# Fitting a minibinder to a suppressor of fused domain protein

The binder covered a largely hydrophobic stretch of loops and strands on a suppressor of fused domain protein from Micromonosporaceae, with arginines and an acidic helix along its edges. All structures and binding effects described here were computed, and none has been tested by experiment.

Target: MNINAVFDWNARIVTAVAEQSDVGDVVAEDLVTHLESTLGPMEGGWSKTDSGVPLPVQVARFRDAPGQGLTSFVTLGLSNHEVMLSGGRPARAELILSCWNRDRDLGVPALLSVVAGDLIKSAKLPSRGGILGPAGQLFAGSRLSALYFSVPIFFPAEFGAWKGSAPPTILIQLIPITEDEAALVRERGWNEFEDHLERRDPDLFDLRRESSLI

Starting binder, 65 residues: MKLSDYSFRERIRAYLLALIKAFSEGEEGSYEERLKEMAKEFLDFFSSKEEAKEILEEMGVDYDD

Backbone model:
């Protein structure tokens, strides 16, 4: 099933600016502890839209993670829901997306909440190499139009699995990509795409980057 | 910060190994059988056949079953 078939990012994304009064209260506190052990103190979070509508999950923000000048956003509460891996094994997940500080106000929390909501509905976790989209701009004025499901390579290995849930929670790195990059994955497979990324070394934290195929 | 600032493939292998071990923690059945089952799922989900072979060799488990 193509999880992307009904996406229009511009129609689906709602700006999330709600205050953090209850961020973390509806998830196990040891998830936040797991995140903070690698990402540093949680800086802020989102639980509602500007109009007060609850998001499907909360989103937390971490400063200078994975490194100086970078911001990471992580979902809190997707792991309250089982999802199925492609082989049928149940797992739990949370999503992480990282960007340069200059891009941190482009709407990543709303994007993550939409994706998490869709994963809760489908109860299926895309494999490494899975793509959501392309479905129009992810961010205003950006050529990025799809999300690539990857491993959190920018973080230590122990970050990638939180064992406080049953089944364990897998941390999934979402990487924004362009339409022609998404086409490359579909045409040549994710392994060749990752070899391409390694060779071209594009700035994956730049939410306004050009395609790595130019 | 770029992919070239990281040992990209080494980080991937370490992450996959951590996942296999986390999902294989359990007291039932042969440890080797549980590792084989997890490797099959991670071949389908997280890794290429070559990556899975490398991880299983590091763990001391025969891949080609």
């Amino acid at each position: 099933m193509n999880i992307n078939a009904v996406f229009d990012w511009n129609a689906r994304i709602v700006t999330a600016v709600a205050e953090q009064s209850d961020v973390g209260d509806v998830v196990a506190e040891d998830l936040v502890t797991h995140l903070e052990s690698t990402l540093g103190p949680m800086e802020g979070g989102w639980s509602k839209t500007d109009s007060g509508v609850p998001l499907p999950v909360q989103v937390a923000r971490f400063r200078d993670a994975p490194g100086q000048g970078l911001t990471s956003f992580v979902t809190l509460g997707l792991s309250n829901h089982e999802v199925m891996l492609s082989g049928g094994r149940p797992a739990r997940a949370e999503l992480i997306l990282s960007c340069w500080n200059r891009d941190r106000d482009l709407g990543v929390p709303a994007l993550l909440s939409v994706v998490a909501g869709d994963l809760i509905k489908s109860a299926k976790l895309p494999s490494r190499g899975g793509i959501l989209g392309p479905a129009g701009q992810l961010f205003a004025g950006s050529r990025l139009s799809a999300l690539y499901f990857s491993v959190p390579i920018f973080f230590p290995a122990e970050f990638g699995a939180w064992k406080g849930s049953a089944p364990p929670t897998i941390l999934i790195q979402l990487i924004p990509i362009t339409e022609d990059e998404a086409a490359l994955v579909r045409e040549r497979g994710w392994n060749e795409f990752e070899d391409h990324l390694e060779r071209r070394d594009p700035d994956l934290f730049d939410l306004r980057r050009e395609s790595s195929l130019i | 910060m770029k992919l070239s600032d990281y040992s990209f493939r080494e980080r991937i292998r370490a992450y996959l190994l951590a996942l296999i071990k986390a999902f294989s923690e359990g007291e039932e059945g042969s440890y080797e059988e549980r590792l084989k089952e997890m490797a099959k799922e991670f071949l389908d989900f997280f890794s290429s056949k070559e990556e899975a072979k490398e991880i299983l060799e590091e763990m001391g488990v025969d891949y080609d079953d």

The binder's first helix lay across target V151, I153 and I170, its second ran past target R89 and R128, and its N-terminal loop reached target F154 and D201. Each design carried swaps in the parent, the best binder so far, and was compared with it.

## 1. A14Y and F23I

Together, A14Y and F23I were predicted to weaken binding. In the first helix, A14 had only grazed target A157, while F23 had rested against target R89, A91, P168 and I170. The variant could not be placed reliably, so crowding at position 14 and loss of the ring at 23 both remained possible causes.

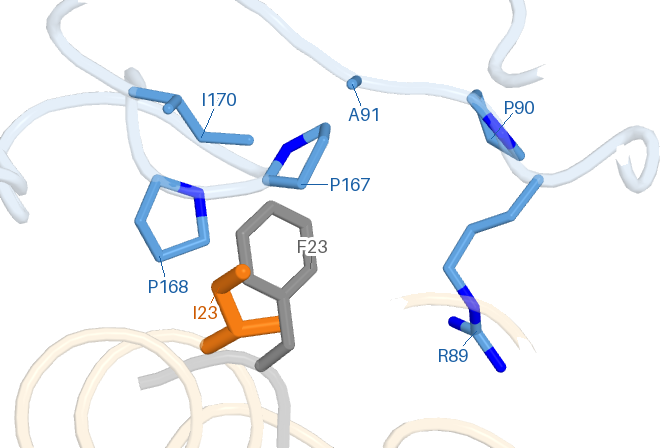
F23I near target R89, A91, P168 and I170, with the old side chain gray, the new one orange and target residues blue. Throughout, dashed lines are the polar contacts of just the one model drawn; the description keeps to bonds found in a majority of the models.

## 2. L3Q

L3Q gave a predicted loss. The leucine had nestled among target I153, F154, L197 and L204, with its backbone hydrogen-bonded to target D201. Polar glutamine held no lasting contact, and binder K2 and the S4 backbone also let go of D201, suggesting that the leucine anchored this loop.

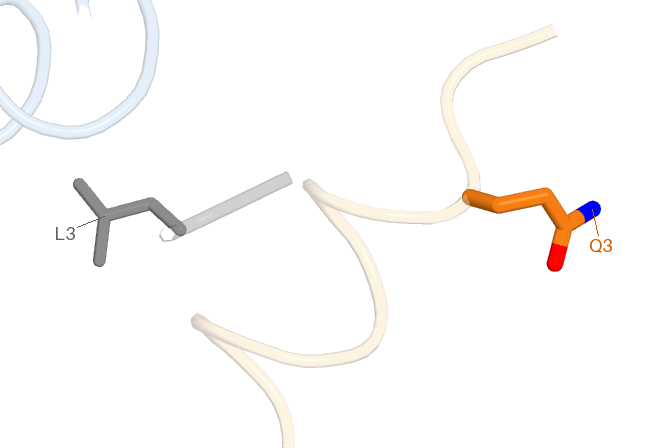
L3Q, with the old binder laid onto the new pose and no target residue near enough to draw.

## 3. L19I and F23Y

With L19I and F23Y, the design was more likely to bind, by the model, and became the parent. I19 kept target I170 but left A161. Y23 traded target R89 for P167 and added hydrogen bonds to the backbone of target R92 and P168. Tyrosine plausibly suited a site offering both nonpolar surface and backbone partners, although the swaps were not tested separately.

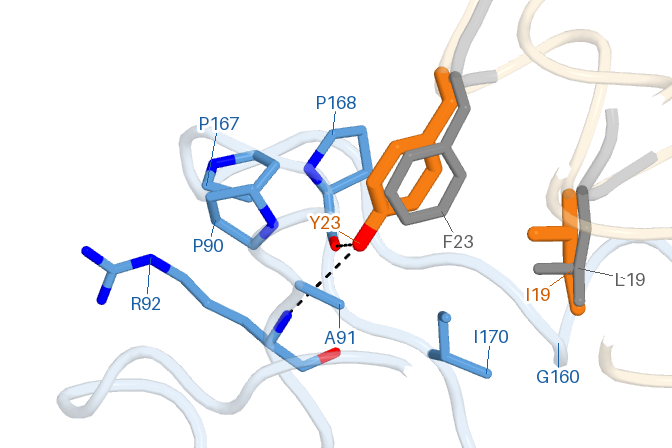
F23Y and L19I near target A91, R92, P167, P168 and I170.

## 4. M1A, Y15W and I19V

Combining M1A, Y15W and I19V brought a predicted gain, and all three were carried forward. The larger W15 ring kept target V151, P152 and G160 and reached I170, while its hydrogen bond moved from the backbone of target L171 to that of G160. V19 still touched target I170. A1 gave up target P66 and L70, touching W100 and F205, and binder Y6 picked up P66 and F205. Broader aromatic coverage may have helped, but no swap could be credited alone.

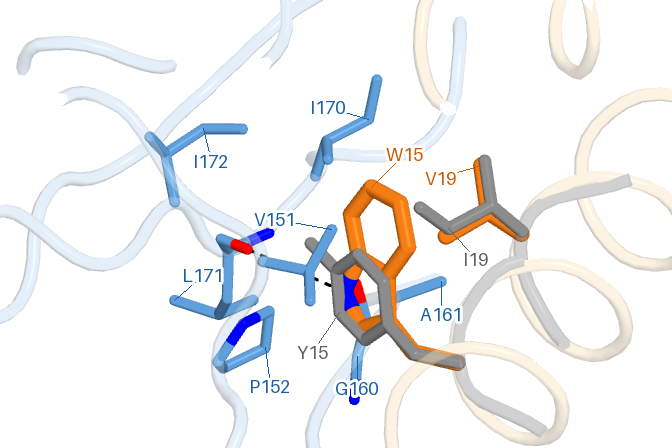
Y15W and I19V near target V151, P152, G160, I170 and L171.

## 5. F45A

F45A was predicted to strengthen binding and joined the parent. This second-helix phenylalanine had touched target L85, S86, L125, P126 and S127; alanine kept only the backbone hydrogen bond to target R128. Binder E41 also lost its salt bridge to target R89. However, binder F46 gained target L85, S127 and I170, so removing one ring may have let its neighbor settle more closely.

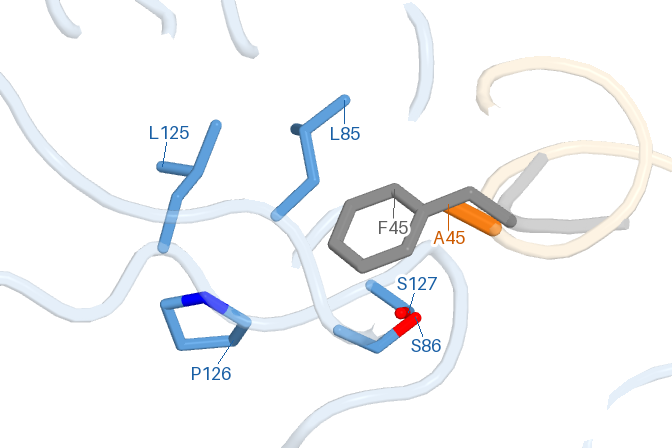
F45A near target L85, S86, L125, P126 and S127.

## 6. Y23L

The Y23L design was predicted to bind worse. Leucine retained target P168 but lost A91, P167, I170 and the hydrogen bonds to the target backbone. Hydrophobicity alone seemed insufficient here, where tyrosine supplied both a broad ring and a hydroxyl.

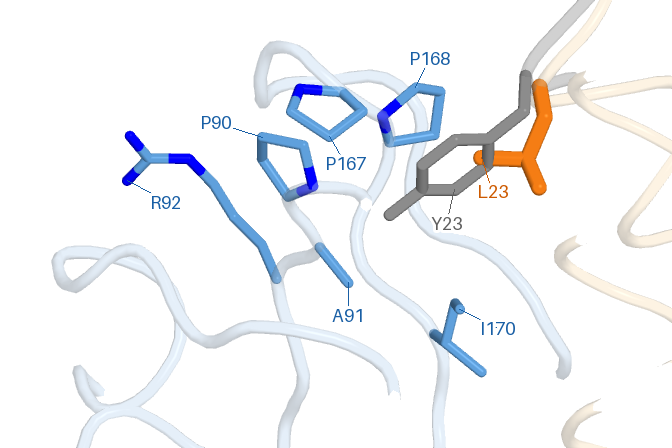
Y23L near target A91, R92, P167, P168 and I170.

## 7. K2Y and V19M

Pairing K2Y with V19M produced a large predicted loss. Position 2 moved from target D201 to F154 and F205, while binder Y6 lost target P66 and F205. The longer M19 touched target G160 and A161 instead of I170. Either swap could have disturbed an existing fit, despite making new contacts.

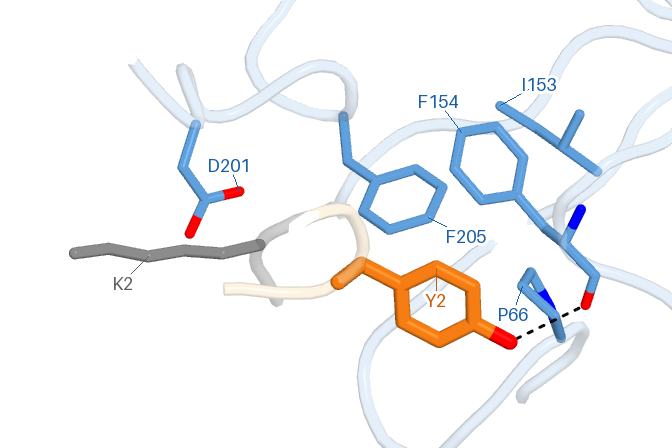
K2Y near target P66, F154, D201 and F205.

## 8. A22P

A22P made the design much less likely to bind, by the model. Alanine had sat against target K163 and P168, and with proline no dependable arrangement emerged. Proline lacks the amide hydrogen that helices rely on, so it may have distorted the first helix just before binder Y23.

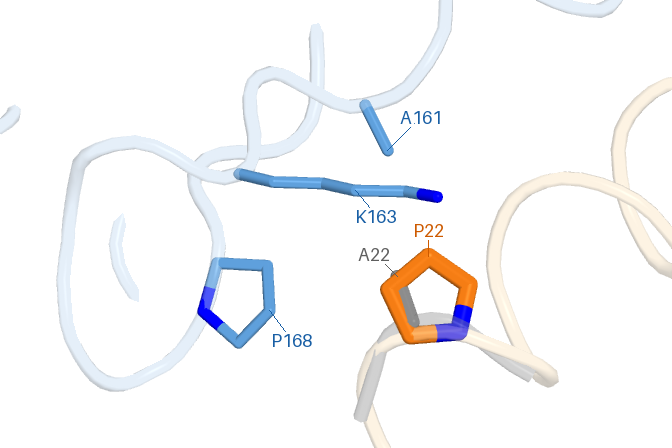
A22P near target A161, K163 and P168.

## 9. R9K and A18K

R9K with A18K was predicted to weaken binding. R9 had formed salt bridges with target D195 and E198, despite lying near the like charge of target R128; K9 only brushed E198. K18 leaned on target A157 more than alanine had, but elsewhere binder F46 lost target I170 and I172. The missing salt bridges offered one explanation.

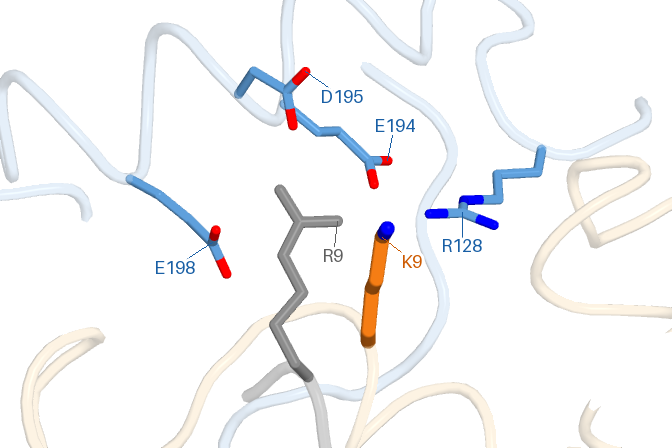
R9K near target R128, E194, D195 and E198.

## 10. R9K and E37S

R9K with E37S came out as a predicted loss. Here K9 paired with target E198 but not D195, and S37 replaced a salt bridge to target R89 with a hydrogen bond. Arginine's broad charged group probably spanned the acidic patch better, though lysine was never tried alone.

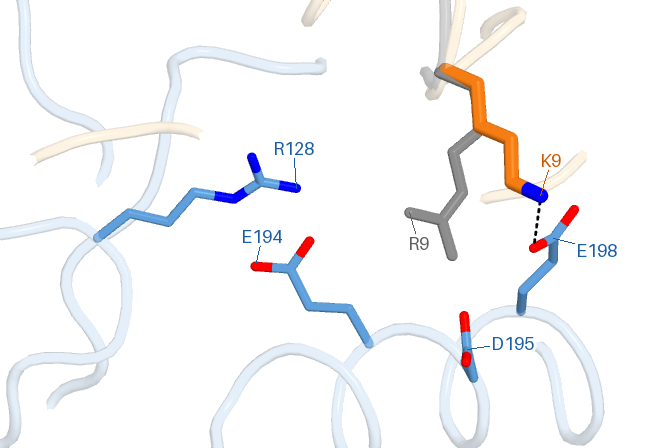
R9K near target R128, E194, D195 and E198.

## 11. E41D

E41D left predicted binding essentially unchanged and was not kept. E41 had lain against target R89; aspartate did too, and added a salt bridge, while binder E37 lost its own. The arginine appeared simply to exchange acidic partners.

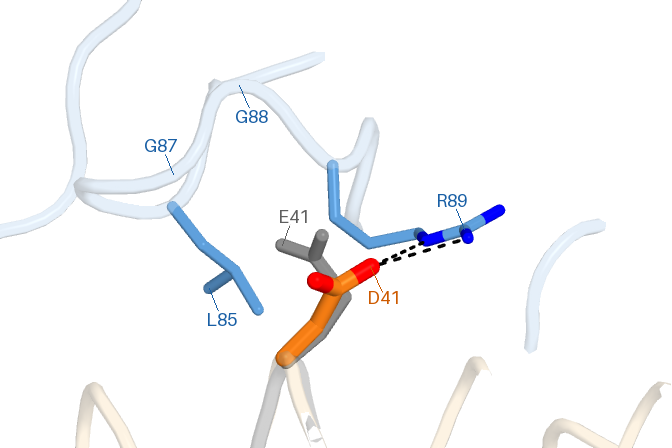
E41D near target L85, G87, G88 and R89.

## 12. R11M

By the model, R11M was far less likely to bind. The arginine had stretched along target I153 and F155 and hydrogen-bonded to the backbone of target F154. The variant's position on the target was uncertain, but methionine could offer only a nonpolar stalk, suggesting that arginine's polar tip mattered.

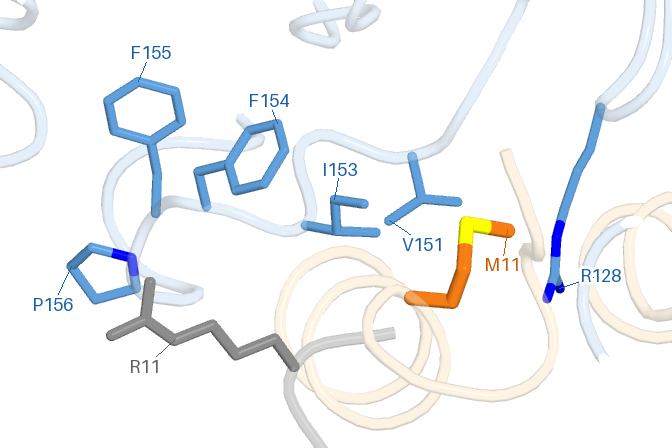
R11M, laid onto the parent's pose, near target I153, F154 and F155.

## 13. L3S and E25F

The design carrying L3S and E25F was predicted to bind worse. Neither new residue stayed in touch with the target. Leucine's contacts with target F154, L197 and L204 disappeared, as did the salt bridge from E25 to target K163. Binder S4 also released target D201, echoing the loosened loop of L3Q.

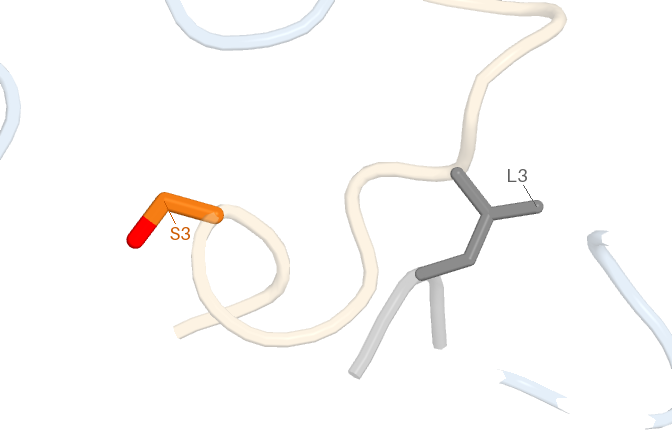
L3S, with the old binder laid onto the new pose and no target residue near enough to draw.

## 14. K2L, A14Y and Y23I

K2L, A14Y and Y23I together gave a large predicted loss, and the model found no trustworthy placement. The swaps removed the lysine beside target D201, added bulk near target A157 and took away the tyrosine bonded to target R92 and P168. Design 1 shared Y14 and I23, casting suspicion on them without separating their effects.

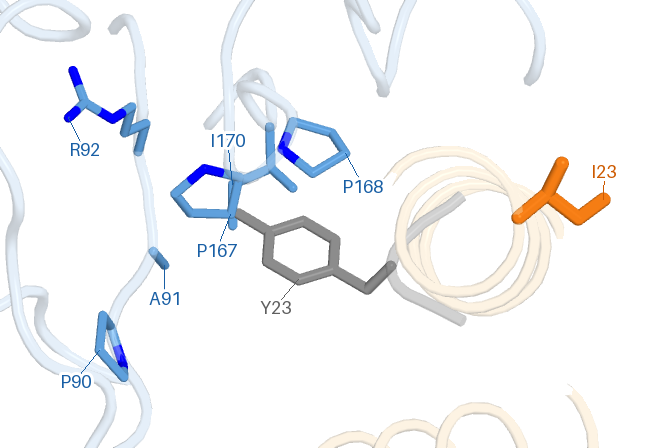
Y23I, laid onto the parent's pose, near target A91, R92, P167, P168 and I170.

## 15. I12L and E25D

I12L plus E25D was less likely to bind, by the model. L12 kept target R128 and V151 but lost I153, and the shorter D25 no longer reached target K163. Both swaps preserved chemical character, so shape or reach probably made the difference.

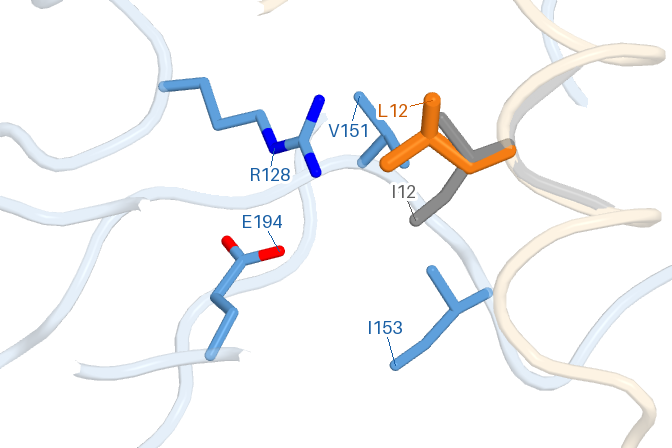
I12L near target R128, V151 and I153.

## 16. S47M

S47M was predicted to weaken binding sharply. Serine and methionine alike only skimmed target R128 and W190. Binder F46 lost its close fit against target S127 and R128, while binder S48 gained target W190 and binder E41 paired with target R89. The loop may have shifted, but these contacts did not account for so large an effect.

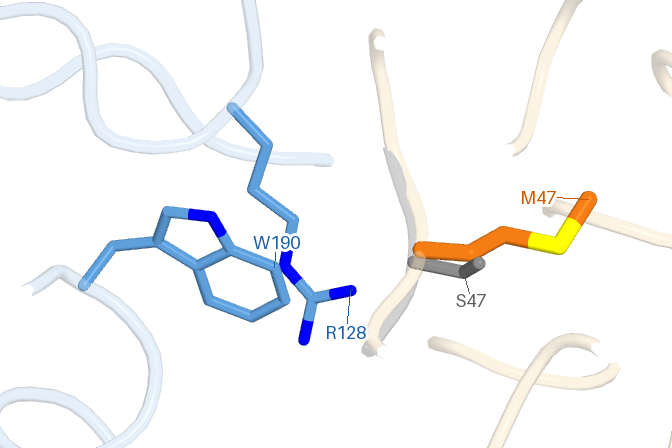
S47M near target R128 and W190.

## What the predictions favored

The best binder was design 5, carrying M1A, Y15W, L19V, F23Y and F45A. It was predicted to bind far better than the start, with a confidently modelled interface.

Final binder: AKLSDYSFRERIRAWLLAVIKAYSEGEEGSYEERLKEMAKEFLDAFSSKEEAKEILEEMGVDYDD

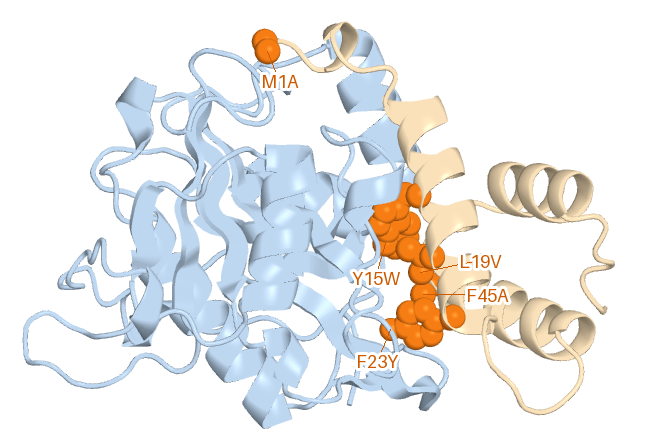
The final complex, with the target pale blue, the binder pale orange and side chains that differ from the start as orange spheres.

The predictions favored a closely fitted hydrophobic core: binder L3 against target F154, L197 and L204, binder I12 against target V151 and I153, and binder W15, V19 and F46 around target I170. Small alanine suited position 45, apparently making room for F46. Side chains that combined nonpolar surface with hydrogen bonds to the target backbone were preferred at binder R11 and Y23.

Around the edge, the best design matched charges, with binder R9 facing target D195 and E198, binder E25 reaching target K163, and an acid at 37 or 41 beside target R89. Support for W15, V19, I12, R9 and E25 came only from combined swaps. The predictions argued against a polar residue at binder position 3, an aliphatic one at 23, proline at 22, and methionine at 11 or 47.